# Refining a Minibinder Against a Reverse Transcriptase Zinc-Binding Domain Protein

The target is a reverse transcriptase zinc-binding domain-containing protein from Glycine subgen. Soja, and the sequence used may be one domain of it. Its site is formed by helices and adjoining loops that mix basic and hydrophobic side chains.

Target sequence: MEGAAAVTQEDCFAKLWSIKVPSKIAIFAWRLIRDRLPTRHKLQRRQVQVADTSCPLCRVEEENAGHLFFHCSKIQPLWWEAMSWINLKGAAPLTPKMNFNQHMGLQVDGVRSNRWQCWWLALTWSIWKTRNSIVFSNASFDANKVFEDAIFILWTWLRNYEKGFTEHFNYWSSNIRQSFCTTRGLL

Starting minibinder, 64 residues: MTREERIFQKIYNYLENALDDEDVEELKEDIKFGLGKGFSDEEVYEELTEELTEYLIFKKAVVE

This is the structural model for those sequences.
């Protein structure tokens, strides 16, 4: 009897390949977990002279992908709220790849794993889009907009790719917590 | 030329050779991922060109 296989780079990429999302999102997530997104820290490490390496959201800590997507004080509350939907607790792993592996391997009874996996992609994408709007378009950070945009884009993916999903957005979004749980639910 | 090489060259030429060697290697890997997942040549070209265009704009904006 063979023991549990160690997680490998191939297992991580195989999981990403199985998630039904648009091509833009899959390529984005691929680049995120490979630490290929052009954060200010990434550019500095690549010998680009960067005058200000601070996070454009909080403007306090260095902008690297782990900070921007998971540890930034402007971002952490979004994850805490979403994790409360499935009664998940714990500190976020240091890197995007470790965070991806943790959430994609989640095996919690009563949780719709495929929807949670898509949620991880929707929220990280929404964070990236808001960061880019701040950097390139002088937008202001709006946590509610980030969250609402992630909820909306998740809904579009469920409508397009999940068999049998026919919920109208306003009805579905008003009860978002229940979307991630089976009938045994998080109570 | 292979599909990968054609897409690479189209992106590289569109960006007017602004990519450095590390950018080039990352781009080649991203093209392989996109085609391996089954995306069309046009999807891979469009998405990576958009991302790299934003990257180059950001890179220029942070250089003094």
């Amino acid at each position: 009897m063979e023991g549990a296989a160690a997680v490998t780079q191939e297992d991580c990429f195989a999981k990403l390949w199985s998630i039904k999302v648009p091509s833009k999102i899959a390529i984005f997530a691929w680049r995120l977990i490979r630490d290929r997104l052009p954060t200010r820290h990434k550019l500095q490490r690549r010998q680009v002279q960067v005058a200000d390496t601070s996070c454009p959201l909080c403007r306090v800590e260095e902008e690297n992908a782990g900070h921007l997507f998971f540890h930034c004080s402007k971002i952490q509350p979004l994850w805490w709220e979403a994790m409360s939907w499935i009664n998940l607790k714990g500190a976020a792993p240091l890197t995007p790849k470790m965070n991806f592996n943790q959430h994609m391997g989640l095996q919690v009874d009563g949780v719709r794993s495929n929807r949670w996996q898509c949620w991880w992609l929707a929220l990280t994408w929404s964070i990236w889009k808001t960061r880019n709007s701040i950097v390139f378009s002088n937008a202001s950070f709006d946590a509610n907009k980030v969250f609402e945009d992630a909820i909306f884009i998740l809904w579009t993916w469920l409508r397009n790719y999940e068999k049998g999903f026919t919920e109208h957005f306003n009805y579905w979004s008003s009860n978002i917590r229940q979307s991630f749980c089976t009938t045994r639910g998080l109570l | 030329m292979t599909r990968e090489e054609r897409i690479f060259q189209k992106i590289y030429n569109y960006l007017e050779n602004a990519l450095d060697d590390e950018d080039v290697e990352e781009l080649k890997e991203d093209i392989k991922f996109g085609l391996g997942k089954g995306f069309s040549d046009e999807e891979v070209y469009e998405e990576l060109t958009e991302e790299l265009t934003e990257y180059l704009i950001f890179k220029k904006a942070v250089v003094e």

All complexes here are predicted, and effects on binding come from scoring their interfaces, not from measurement. Each design makes replacements in the current lead, the best binder so far, which is initially the starting sequence.

## Helix 2 and its surroundings

The first design is E22P/F33Y/V63L. Binder E22 forms a salt bridge with target R46, F33 rests against target L16, W17 and W30, and V63 only grazes target V48 and Q49. The combination is predicted to weaken binding greatly, and no reliable complex emerges. Proline may disturb helix 2, or the tyrosine hydroxyl may suit the hydrophobic patch poorly, but the effects cannot be separated.

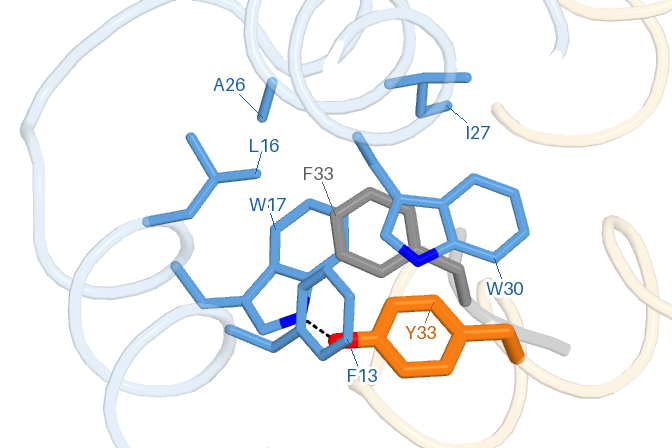
F33Y beside target L16, W17 and W30, with the old side chain gray, the new one orange and target residues blue. In every panel, a dashed line is a polar contact in that particular model; the text goes by what most predictions agree on, which may be fewer bonds.

F33L alone changes the ring that meets target L16, W17 and W30. This design is predicted to bind far worse and cannot be placed with confidence. Since leucine is also hydrophobic, the patch probably needs phenylalanine's particular size and flat shape.

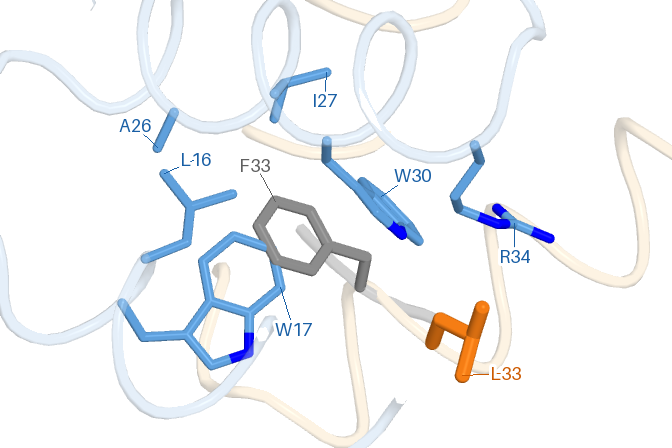
F33L among target L16, W17, A26, I27 and W30.

Next comes E26W/D30T/E43T. Binder E26 pairs with target R36, K42 and R46, D30 hydrogen-bonds to target W30 and pairs with R31, and E43 touches target S23. The result is far inferior by the score, with an uncertain binding mode. Removing three acids that face a basic site is a plausible cause.

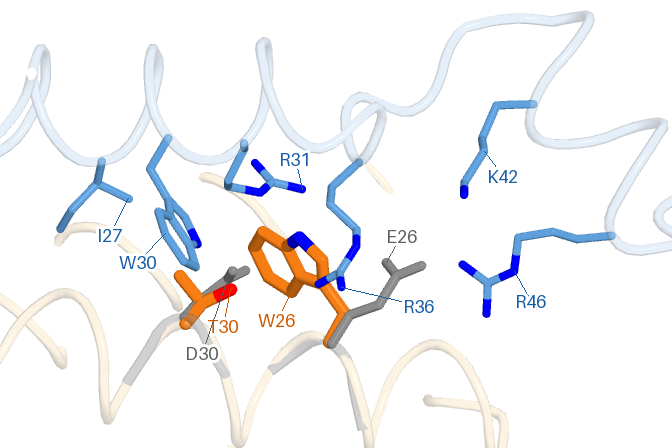
E26W and D30T, laid onto the earlier design's pose, near target W30, R31, R36, K42 and R46.

## The far end of helix 3

I57L alters a binder side chain that lies against target F136. The replacement is predicted to strengthen binding greatly. L57 makes no consistent target contact, so the contacts do not explain the gain. I57L is carried forward in the current lead.

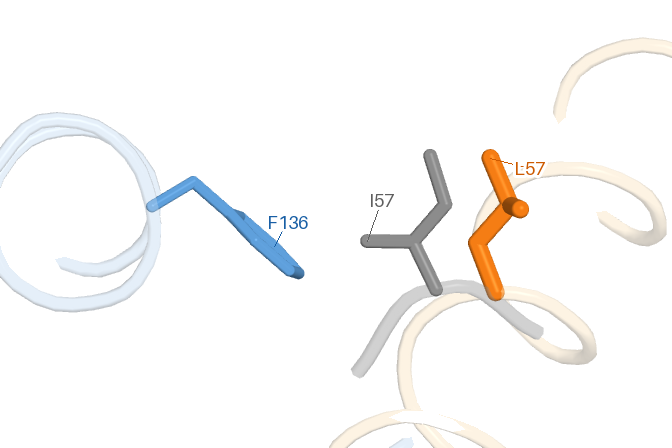
I57L shown with target F136.

## The acids of helix 2 and the following loop

E26D shortens a binder residue that now lies along target R36, shares a backbone hydrogen bond with it and pairs with target K42. The design is predicted to bind more weakly. D26 forms a salt bridge with target R36 but no longer with K42, and binder E47 loses its bridge to target K24. Charge alone seems insufficient here: glutamate's extra reach probably matters.

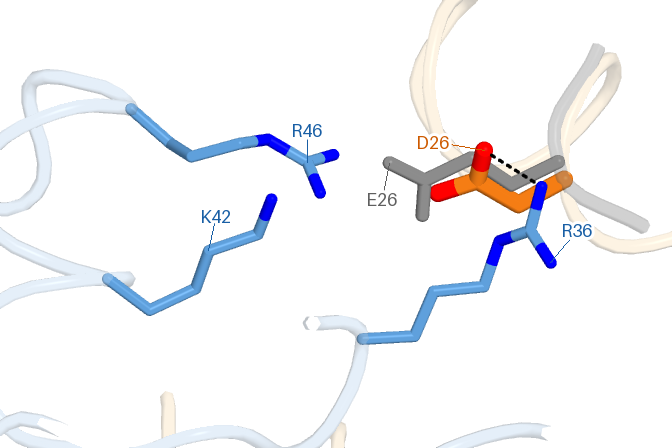
E26D beside target R36, K42 and R46.

E26Y/E29Q/F39Y changes the same glutamate together with binder E29, which pairs with target R34 and R36, and binder F39, which covers target S23, A26 and I27. Together they are predicted to be strongly deleterious, leaving no dependable pose. Lost charge, added bulk or both could be responsible.

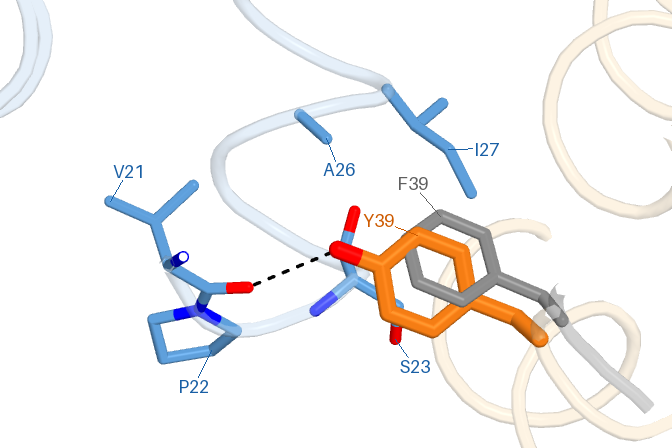
F39Y near target S23, A26 and I27.

## The first half of helix 3

E47D shortens a binder acid that touches target S23, K24 and I27 and forms a salt bridge with K24. This design is predicted to bind much more tightly. D47 keeps those neighbors and trades the salt bridge for hydrogen bonds to target S23 and the K24 backbone. The shorter side chain likely holds its carboxylate well for the start of this target helix, where backbone amides are exposed. Elsewhere, binder D30 gains contact with target R31, while binder E26 and E54 lose hydrogen bonds to target R36 and N132, respectively. The current lead becomes E47D/I57L.

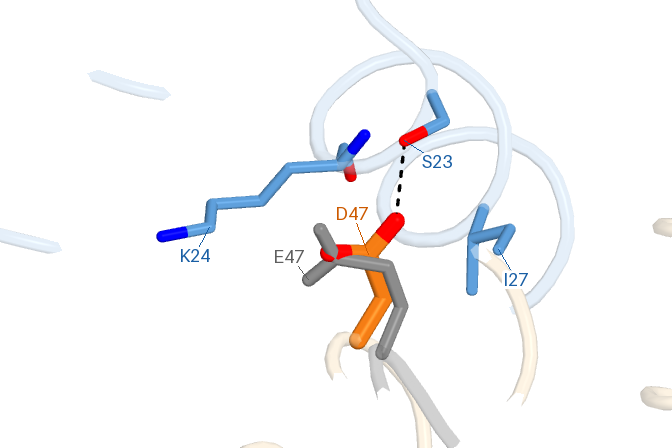
E47D with target S23, K24 and I27.

One turn along, binder E51 leans on target R31 and pairs with its charge. The replacement E51N is predicted to weaken binding sharply, and the complex becomes uncertain. Short, neutral asparagine probably offers neither the salt bridge nor enough packing to make up for it.

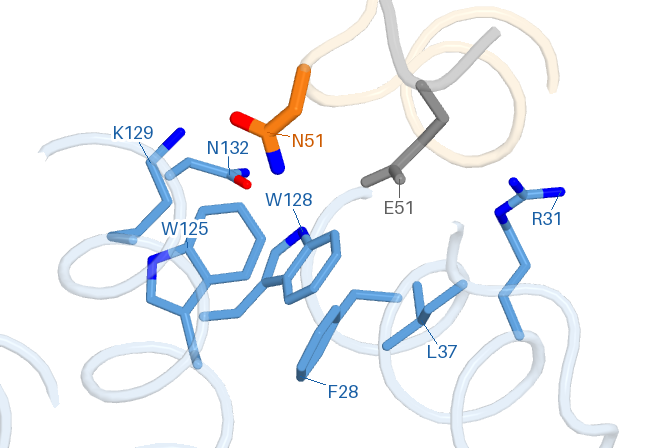
E51N, overlaid on the earlier design's pose, near target F28, R31 and W125.

## Along helix 2 and across to helix 3

In D23H/K37L/V63L, the outgoing D23 pairs with target R46, and V63 brushes target V48 and Q49. Binder K37 touches target W17 and A26 and hydrogen-bonds to the backbone of L16, W17 and I19. By the score this design is far inferior, and it has no trustworthy pose. Leucine cannot make lysine's side-chain hydrogen bonds and histidine lacks aspartate's charge, so either loss may contribute.

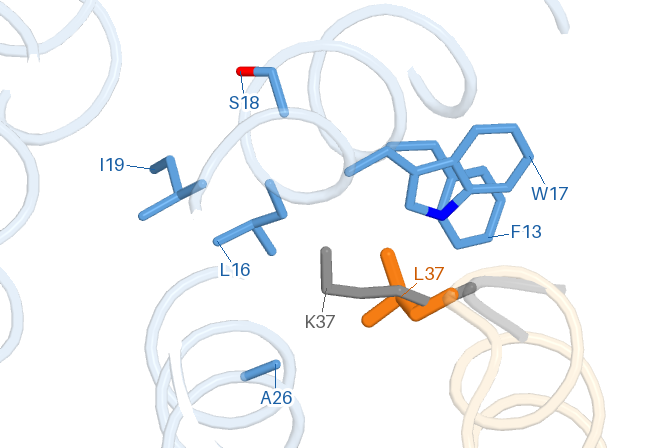
K37L, placed on the earlier design's pose, near target L16, W17, I19 and A26.

In the current lead, binder E26 rests on target R36 and bridges to K42 and R46. With E26L, the design is predicted to bind far worse. Leucine still touches target R36, but both bridges vanish, and binder D30 and D47 also lose contacts. Binder L57 reaches target F136, which apparently does not compensate.

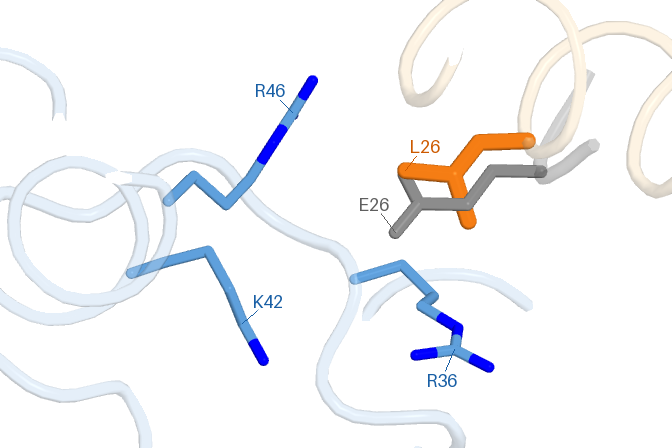
E26L facing target R36, K42 and R46.

D20Q/F33W/E51R replaces the binder acids paired with target R46 and R31, plus the ring nestled among target L16, W17, A26, I27 and W30. The set is predicted to be highly deleterious, with no well-defined complex. Tryptophan may crowd the patch, and the new arginine may repel target R31.

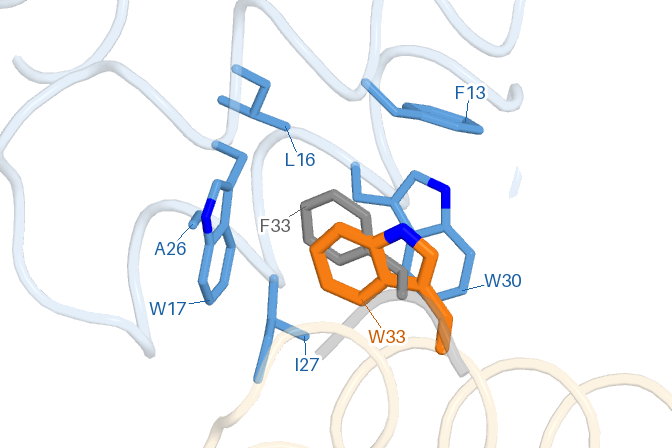
F33W among target F13, L16, W17, A26, I27 and W30.

E26M puts a flexible, neutral chain where glutamate meets target R36, K42 and R46. It is predicted to weaken binding markedly. M26 retains only the packing against target R36, and binder D30 loses its bridge to that arginine. Binder Y55 gains a hydrogen bond to target R46, while binder E51 stops packing against target R31. Reach without negative charge appears inadequate.

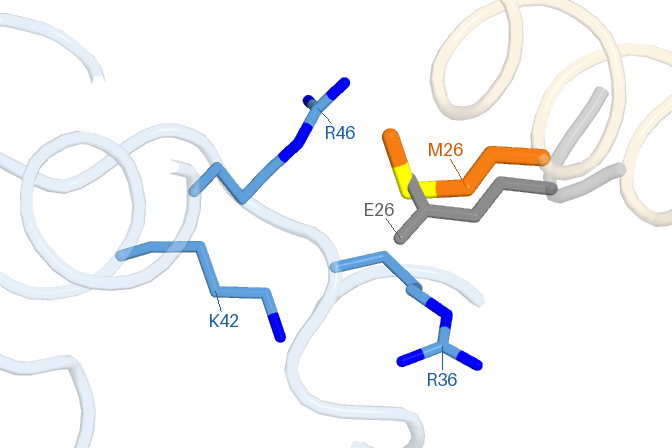
E26M alongside target R36, K42 and R46.

E26R reverses the charge facing the same three target residues. This design is predicted to bind much more weakly, and its placement is unreliable. Repulsion is a likely factor, consistent with a basic cluster that prefers a long acid.

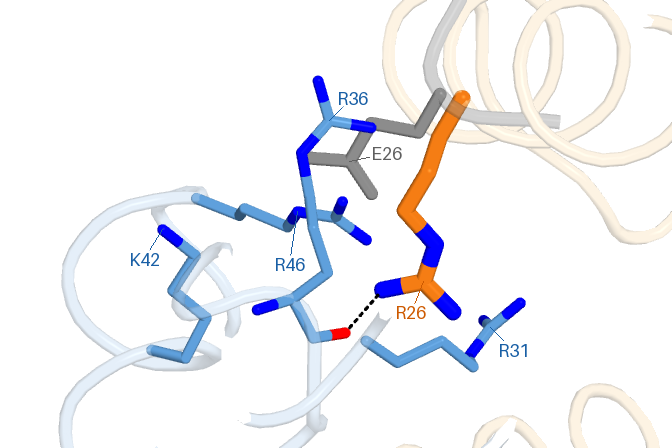
E26R near target R31, R36, K42 and R46.

E22D trims a binder acid that touches and pairs with target R46. The replacement is predicted to be neutral, and the current lead stays. D22 preserves both interactions, and binder L57 picks up target F136. Length seems less important here than at binder position 26.

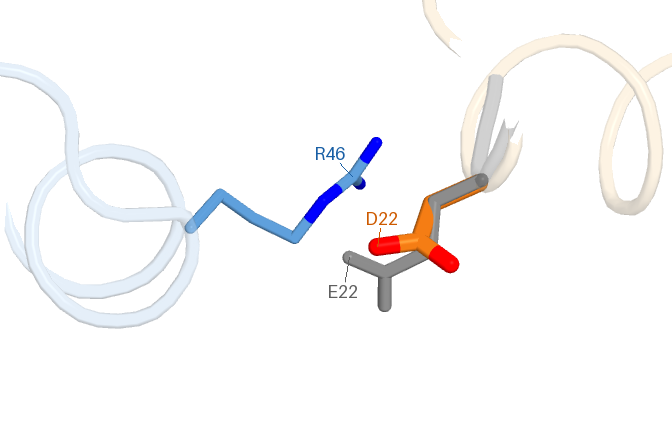
E22D next to target R46.

F33W/E43I/L48S changes the binder ring beside target W30, along with E43, which touches target S23, and L48, which touches target I27. The design proves far inferior by the score and yields no convincing pose. An oversized ring or the loss of leucine's hydrophobic surface could explain this, but neither is tested alone.

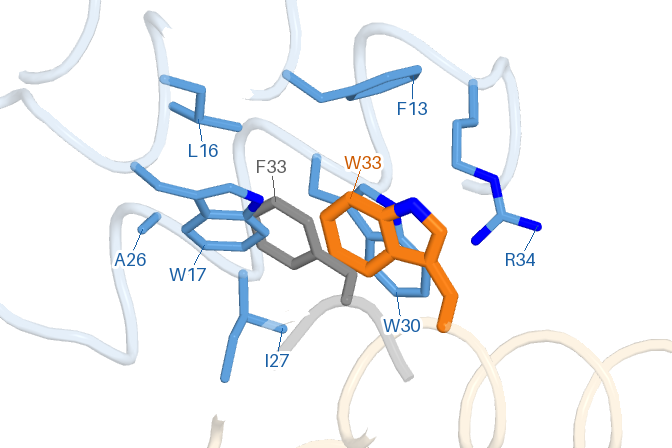
F33W with target L16, W17, I27, W30 and R34.

## The middle and end of helix 3

E51F sets an aromatic ring in place of the binder acid paired with target R31. It is predicted to be strongly deleterious. F51 lies against target R31 and P38, and binder D47 gains a bridge to R31, but binder D30 loses its hold on R31 and its hydrogen bond to target W30. The rigid ring may disrupt this polar network at a cost that new packing by binder F39 and L57 does not repay.

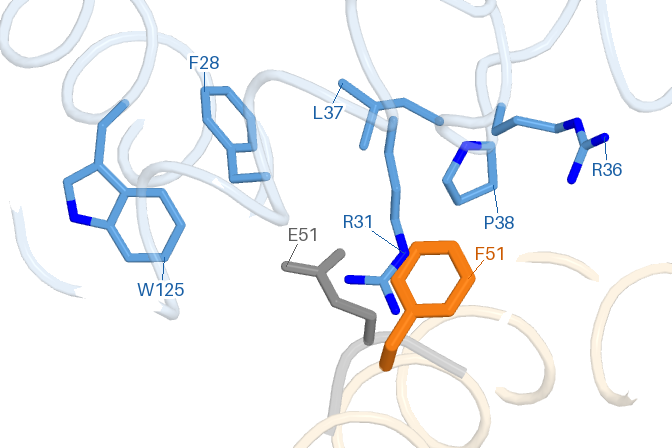
E51F near target F28, R31 and P38.

E51M/Y55D/V63S replaces that same partner of target R31, along with binder Y55, which rests on target P38 and L43, and binder V63, which skims target V48 and Q49. The design is predicted to bind better. M51 spreads across target K24, I27, F28 and R31, while D55 forms a salt bridge with R31 and still touches P38. Binder S63 remains peripheral, and binder L57 and K59 gain contact with target F136 and L43, respectively.

One reading is that D55 takes over the charge pairing, freeing position 51 for hydrophobic packing. The earlier replacements at 51 added no such substitute acid. No design isolates these three changes, so they share the credit, and all enter the current lead.

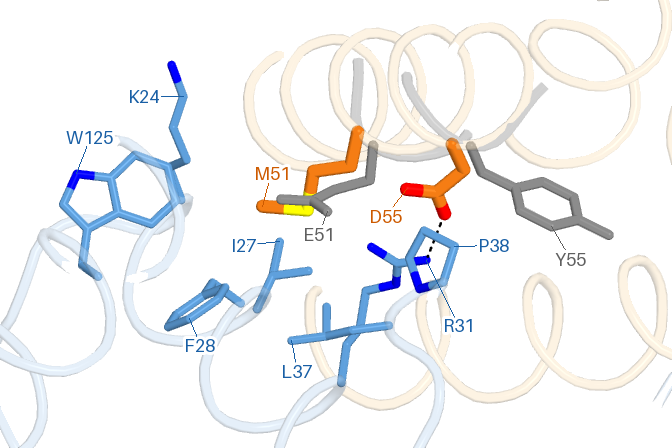
E51M and Y55D with target K24, I27, F28, R31 and P38.

V62Y enlarges a binder side chain that sits against target V50. The replacement is predicted to weaken binding. Y62 hydrogen-bonds to target R40 and R131 and touches R40, L43, V50 and V135. However, binder F58 loses target T39, R40 and L43 while gaining N132, and binder K59 comes close to the like-charged target R46. Tyrosine seems to gain its contacts at a neighbor's expense.

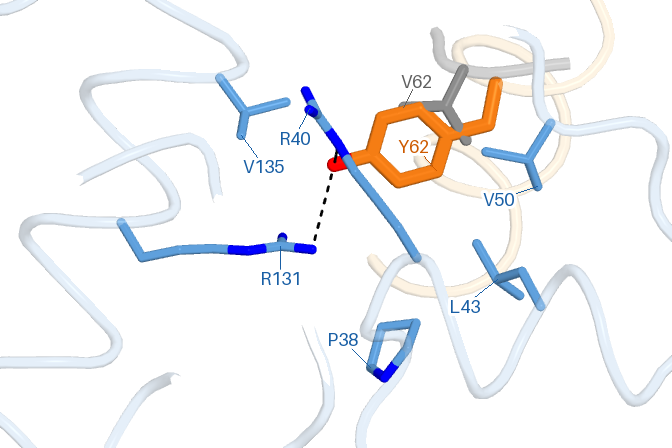
V62Y among target R40, L43, V50, R131 and V135.

## The whole interface

The best design overall carries E47D/E51M/Y55D/I57L/V63S. It is predicted to bind far more tightly than the start, with a confidently modelled interface.

Final sequence: MTREERIFQKIYNYLENALDDEDVEELKEDIKFGLGKGFSDEEVYEDLTEMLTEDLLFKKAVSE

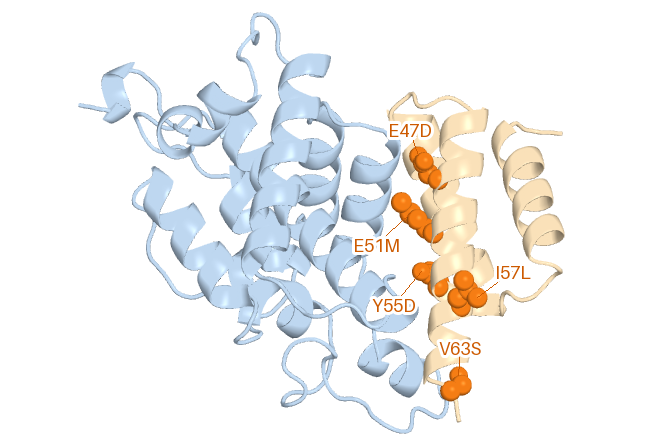
The final complex, with the target pale blue, the binder pale orange and side chains that differ from the start as orange spheres.

The predictions favor an acidic face on and just before helix 2. Binder D20, E22 and D23 surround target R46, while binder E26, E29 and D30 together engage target R31, R34, R36, K42 and R46. Position 22 accepts either acid, but position 26 favors glutamate over every alternative tried. Nearby, binder F33 suits the hydrophobic patch around target W30, and binder K37 supplies hydrogen bonds to the target backbone.

On helix 3, they favor a short acid at binder position 47 for target S23 and K24, methionine at 51 combined with aspartate at 55 around target R31, and leucine at 57. Binder F58 makes broad contact around target P38, L43 and F136, with compact valine preferred beside it at 62. The models argue against removing an acid without a substitute, placing positive charge against the basic cluster, exchanging F33 or crowding F58.